Minibinder design against a Streptomycetaceae lipocalin family protein

The target is a Streptomycetaceae protein of the lipocalin / cytosolic fatty-acid binding protein family, and the sequence may be one domain of it. The site is a helical stretch and its nearby loops.

Target sequence: MASVVGRYEMTSSDDNYDAYLKAIDVGMIQRNLAGKAKPTEEISENGGRYTLKTLTALKNTEINFVLGEEFDEETFDNRKIRSTVTRDGAKLVHVQKYGENEALIVRTFTDTSMEVTYSAQDVISARTFRRI

Starting binder, 94 residues: SEELEKKIEEKMGELVDAVYDTFLLVKEKASSEEDAKRIMSLLQSIINRYDQIYRMVEALGGDAENLRKENNVLGSLIQLLIDAFAAFLARAAQ

Predicted starting complex, target first:
């Protein structure tokens, strides 16, 4: 079973990512920046506590969580929300609560990759990362 | 007007591109005084273009609230670039 711990470099992004960001009310400047970014994600774990870093040339973000425990998340566009991350086999399931709306980020891990789907309202987008 | 708003948004997008590309230069390669001068010139251009965008947004008046919020975000990105360049210059000094 593939470990979630590791470093992952983005290799593809579909044509729906901007629409997904718009569905969660990300402004045009941050959407434009996100379209240019080629993020690397780093996931580490120590004693049941996870750290997920998203690394870009301009700015890095980080979230810290315990599986199943709701936490305060600051999004890349500087909103403060309530989030929960759970594990379902080879998947990390990340629910973000934007008031009455929810976003769902599902990270699916293999030995060589992390496939990420982003869902909000009726919009679904996918990105592929390779394990490095 | 809606045409002016679209023109402002286009200029904002172009400026985000310039900020990002300049950030890559600062992080990945500035090591010489020639590099520092080149980056300073790019930063001056970015600041001048930001001033132009700011004035265009102010010309729209009171109903440009969404564009003002986006302009503040753009200003914050430019400040991050300025800070990164200042850190580069401090390291180059000793």

The target presents Met28, Ile29, Gln30, Asn32, Leu33 and Lys36 on helix, and Gly27, Ala37, Ala57, Leu58 and Lys59 on loops. The binder faces them with helices 1 and 3. All structures and binding outcomes here are computed, and none is measured. Each mutant is compared with the baseline, the best design up to that point. Mutations are always in the binder.

1. The predicted outcome for Tyr20Asp is a large loss of binding. Tyr20, on helix 1, lies against the target's Leu33, Lys36, Ala37 and Ala57, whereas the mutant cannot be placed reliably on the target. A short, charged aspartate probably cannot cover this largely nonpolar patch as the ring does.

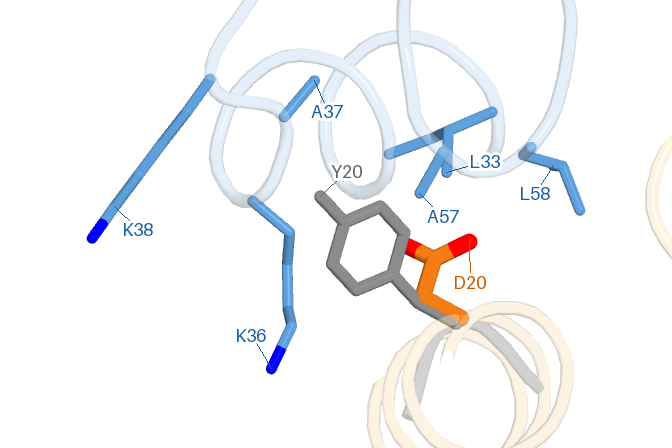
Tyr20Asp laid onto the earlier design's pose near target Leu33, Lys36, Ala37 and Ala57, with the old side chain gray, the new one orange and target residues blue. Dashes in these pictures mark polar contacts in a single prediction; the discussion ignores those that don't recur across predictions.

2. Model output for Glu70Tyr: severely impaired binding. Glu70, on helix 3, sits against target residues Gly27, Met28 and Ile29 and hydrogen-bonds to the backbone of the last two. Tyrosine leaves the binding mode uncertain. A carboxylate suits exposed backbone NH groups at the start of a helix, and a bulky phenol is probably a poor substitute.

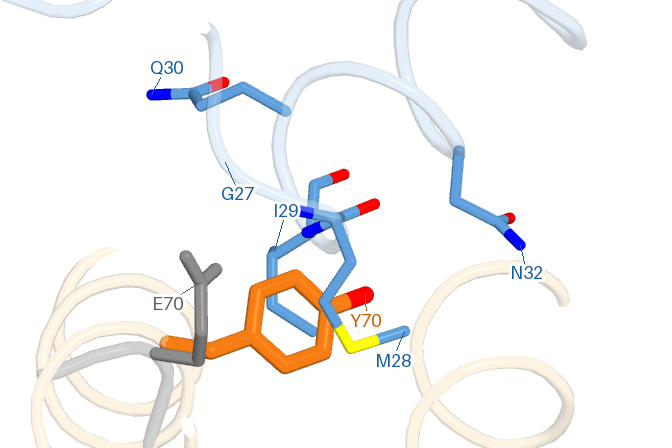
Glu70Tyr laid onto the earlier design's pose near target Gly27, Met28 and Ile29.

3. Engineered into the baseline, Glu70His is predicted to loosen binding greatly. Again no dependable complex emerges. Histidine can form hydrogen bonds, but it apparently lacks the reach, geometry or charge with which glutamate engages the target backbone.

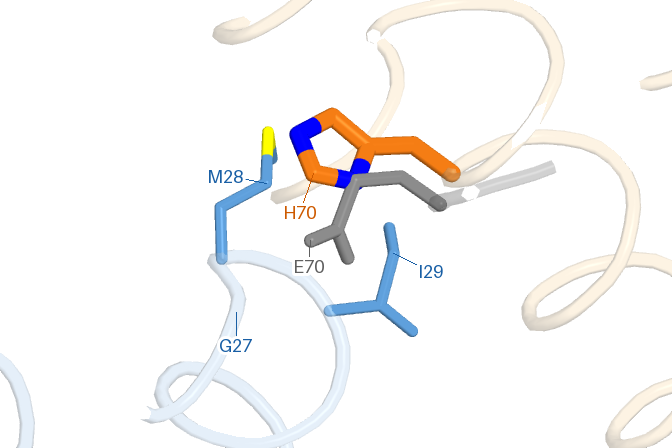
Glu70His beside target Gly27, Met28 and Ile29.

4. The Leu4Val mutant is modelled to bind better. Neither residue at this early position in helix 1 makes a lasting contact with the target. Elsewhere, binder Asp17 gains a salt bridge to target Lys36, while binder Tyr20 loses touch with target Ala57. Any effect is presumably indirect, and these shifts do not establish a cause. Leu4Val is carried forward in the new baseline.

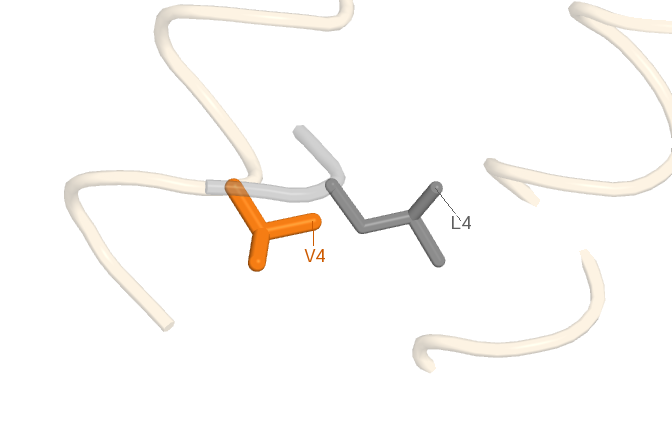
Leu4Val, with no target residue close enough to be drawn.

5. The short version for Asn72Arg: likely no change in predicted binding. This helix 3 position has no stable target contact before or after. The binder's Tyr20 regains target Ala57, and its Asp17 loses the bridge to Lys36. Since this reverses the previous shifts at no evident cost, neither seems decisive. The baseline keeps Asn72.

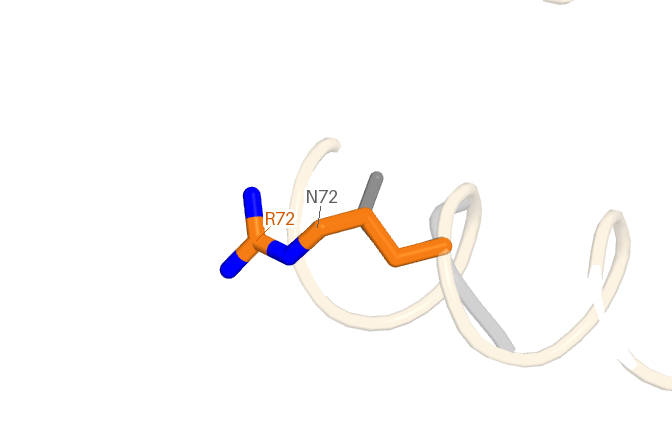
Asn72Arg, with no target residue near enough to be shown.

6. If Glu9Pro is applied, binding is expected to go down. Both side chains touch target Met28, so the contacts do not account for the drop. Proline lacks a backbone NH and may distort helix 1 where it meets the site.

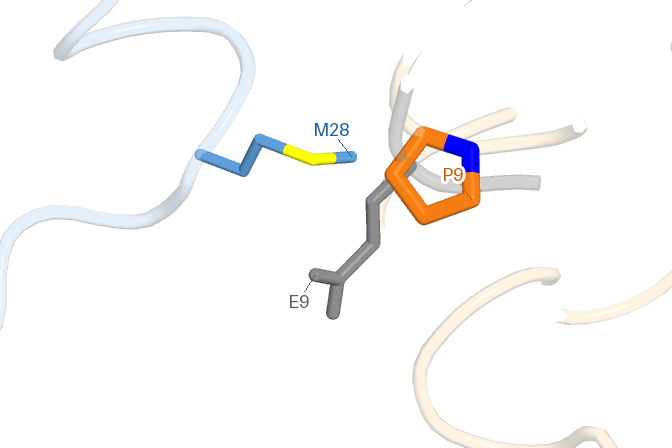
Glu9Pro beside target Met28.

7. For Leu24Ala, the computed outcome is a large loss. Leu24, on helix 1, only grazes target Ala57 in the baseline, yet the mutant has no trustworthy placement. So slight a contact hardly explains the result. Leucine's bulk may support the binder's own fold or neighboring interface residues.

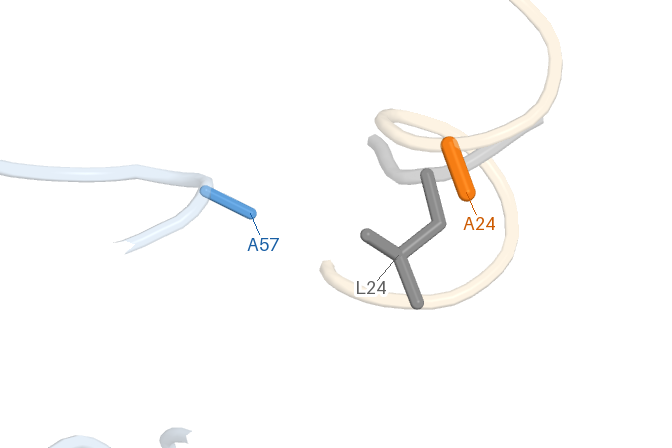
Leu24Ala beside target Ala57.

8. Model output for Asp17Tyr: essentially unaltered binding. Asp17, on helix 1, touches target Lys36 and forms a salt bridge with it. Tyrosine gives up the charge pair but rests against both Asn32 and Lys36, and binder Tyr20 recovers target Ala57. The added surface contact may offset the lost bridge, or the bridge may contribute little. Asp17 stays.

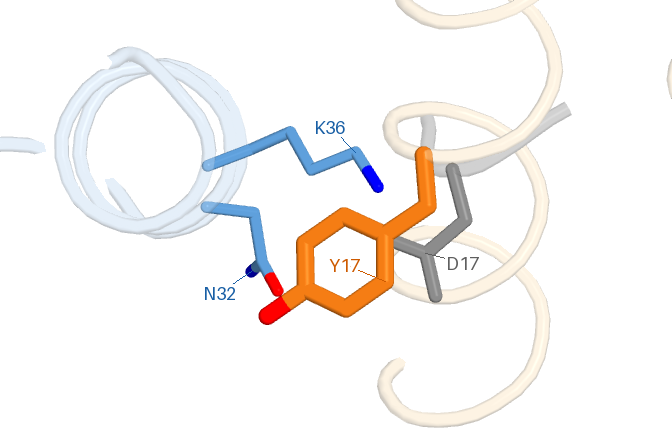
Asp17Tyr beside target Asn32 and Lys36.

9. Introduced into the baseline, Val16Ala is predicted to weaken binding sharply. Val16, on helix 1, meets the target's Ile29, Asn32 and Leu33, while alanine reaches only Ile29. The binder's Met12, Leu74 and Leu77 all lose Ile29 too, and a new hydrogen bond from its Asp17 to target Asn32 does not compensate. Valine seems to seat the whole nonpolar cluster.

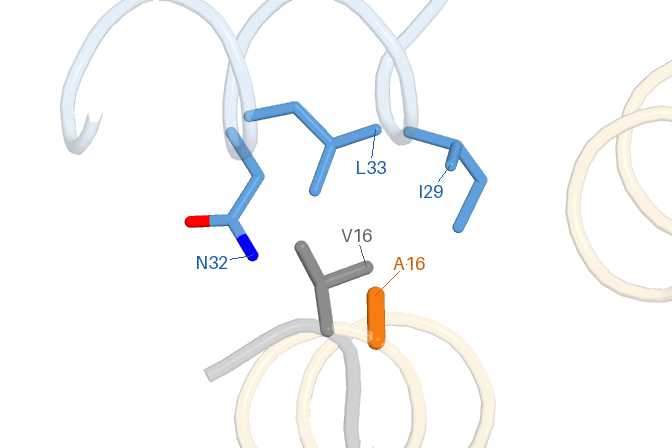
Val16Ala beside target Ile29, Asn32 and Leu33.

10. The Glu70Ile mutant is modelled to bind far worse, and its position on the target is unresolved. Isoleucine's side chain cannot hydrogen-bond to the backbone of target Met28 and Ile29. With aromatic, polar and aliphatic replacements all faring badly, the glutamate's carboxylate looks like a specific requirement.

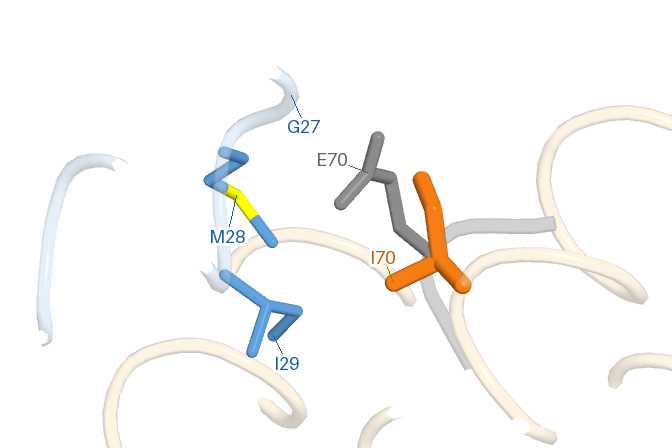
Glu70Ile beside target Gly27, Met28 and Ile29.

11. In short, Tyr20Lys gives much worse predicted binding. In this baseline Tyr20 rests on target Leu33 and Lys36, but lysine yields no credible arrangement of the complex. Repulsion from Lys36 is possible, although the oppositely charged aspartate fares badly too. The likelier shared cause is exchanging a broad ring for a charged group.

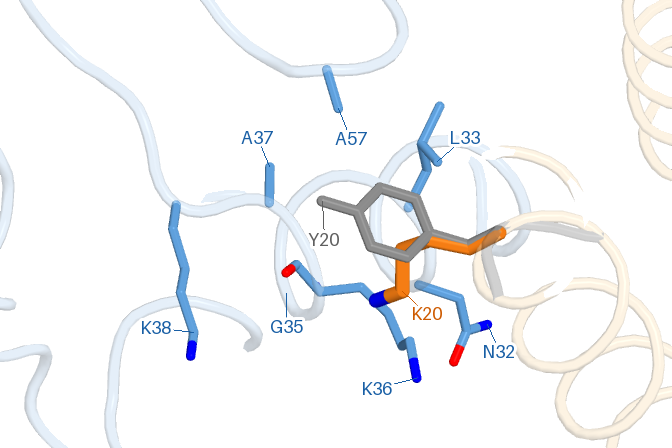
Tyr20Lys laid onto the earlier design's pose near target Leu33, Lys36 and Ala37.

12. With Val16Ile applied, binding is expected to fall steeply. Isoleucine keeps target Ile29 and Asn32 but loses Leu33, and binder Leu77 comes away from Ile29. One extra carbon probably disturbs the fit of the helices. Taken with the alanine mutant, this suggests a space closely matched to valine.

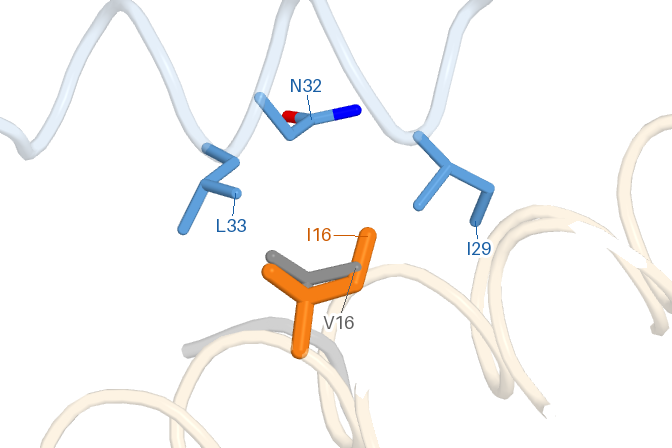
Val16Ile beside target Ile29, Asn32 and Leu33.

13. The predicted outcome for Tyr20Trp is a wash. Tryptophan retains target Lys36 and trades Leu33 for Ala37, while binder Asp17 no longer nestles against Lys36. A different aromatic ring evidently serves about as well, which supports the reading that this position needs a broad, flat surface. Tyr20 stays.

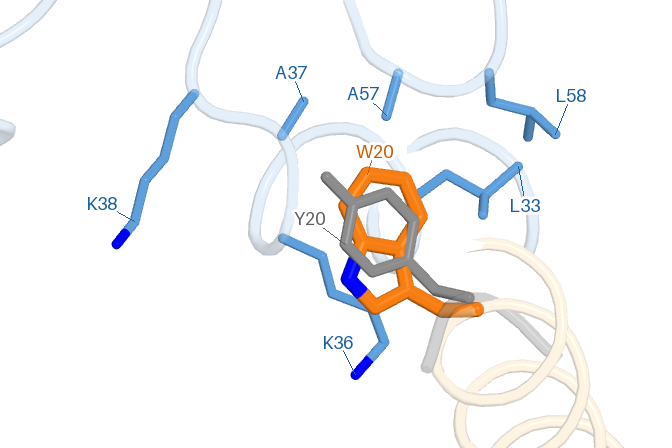
Tyr20Trp beside target Leu33, Lys36 and Ala37.

14. Model output for Leu77Tyr: improved binding. Leu77, on helix 3, touches target Ile29 and Leu33. Tyrosine gives up Ile29, keeps Leu33, extends to Leu58 and hydrogen-bonds to Gln30. Binder Tyr20 also gains a hydrogen bond to the backbone of target Lys36. The phenol plausibly suits this mixed surface, its ring spanning the target's helix and loop while its hydroxyl finds a polar partner. Leu77Tyr joins Leu4Val in the baseline.

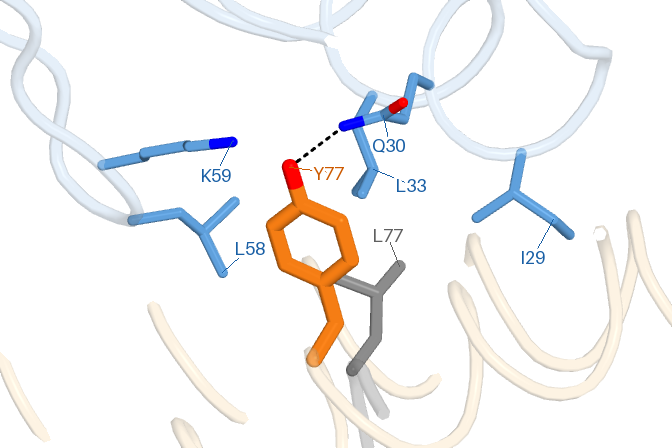
Leu77Tyr among target Ile29, Gln30, Leu33 and Leu58.

15. Built into the baseline, Val73Ala is predicted to loosen binding. Val73, on helix 3, covers target Ile29 and Gln30, and alanine retains only Ile29. Removing the branched side chain probably leaves a gap against the target helix.

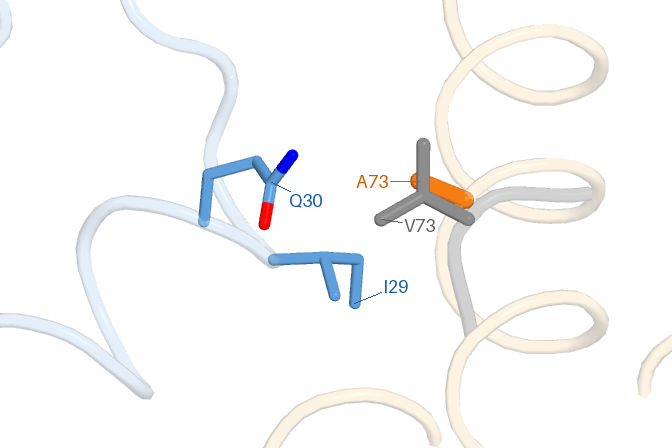
Val73Ala beside target Ile29 and Gln30.

16. The Leu24Ile mutant is modelled to bind about as well as the baseline. Either side chain just brushes target Ala57. Tolerance of isoleucine, set against the earlier loss with alanine, suggests that nonpolar bulk matters here more than exact shape. Leu24 stays.

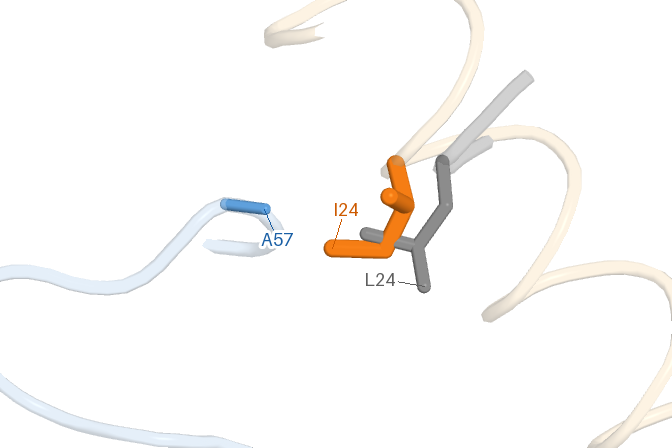
Leu24Ile beside target Ala57.

The best design overall carries Leu4Val and Leu77Tyr. It is predicted to bind far better than the starting design, and its interface is modelled with confidence.

Final binder: SEEVEKKIEEKMGELVDAVYDTFLLVKEKASSEEDAKRIMSLLQSIINRYDQIYRMVEALGGDAENLRKENNVLGSYIQLLIDAFAAFLARAAQ

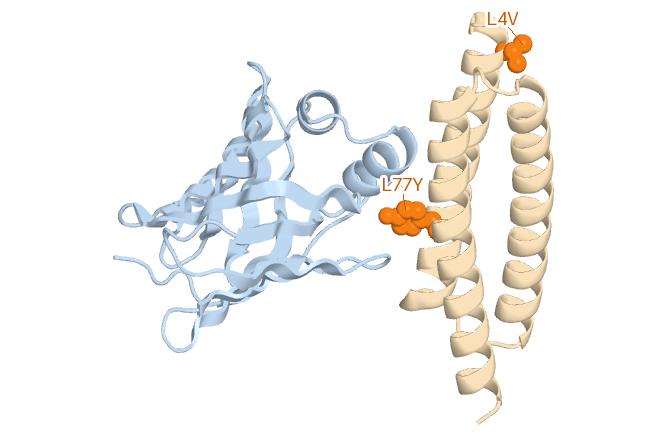
The whole final complex, with the target pale blue, the binder pale orange and the side chains that differ from the start as orange spheres.

The predictions favor a close nonpolar fit around the target's Ile29 and Leu33, bordered by well-placed hydrogen bonds. On helix 3, that means glutamate at binder position 70 for the backbone of target Met28 and Ile29, valine rather than alanine at 73, and tyrosine at 77 for target Gln30, Leu33 and Leu58. On helix 1, it means valine at 16, an aromatic ring at 20 against target Lys36, and leucine or isoleucine at 24. Valine at 4 is also favored, for reasons that remain unclear. The binder's Met12, Phe23 and Leu74 add nonpolar contact but are untested, while positions 17 and 72 tolerate the substitutions tried. The changes to avoid, on these predictions, are replacing Glu70, putting a charge at 20, shrinking or enlarging Val16, trimming 24 or 73 to alanine, and placing proline at 9.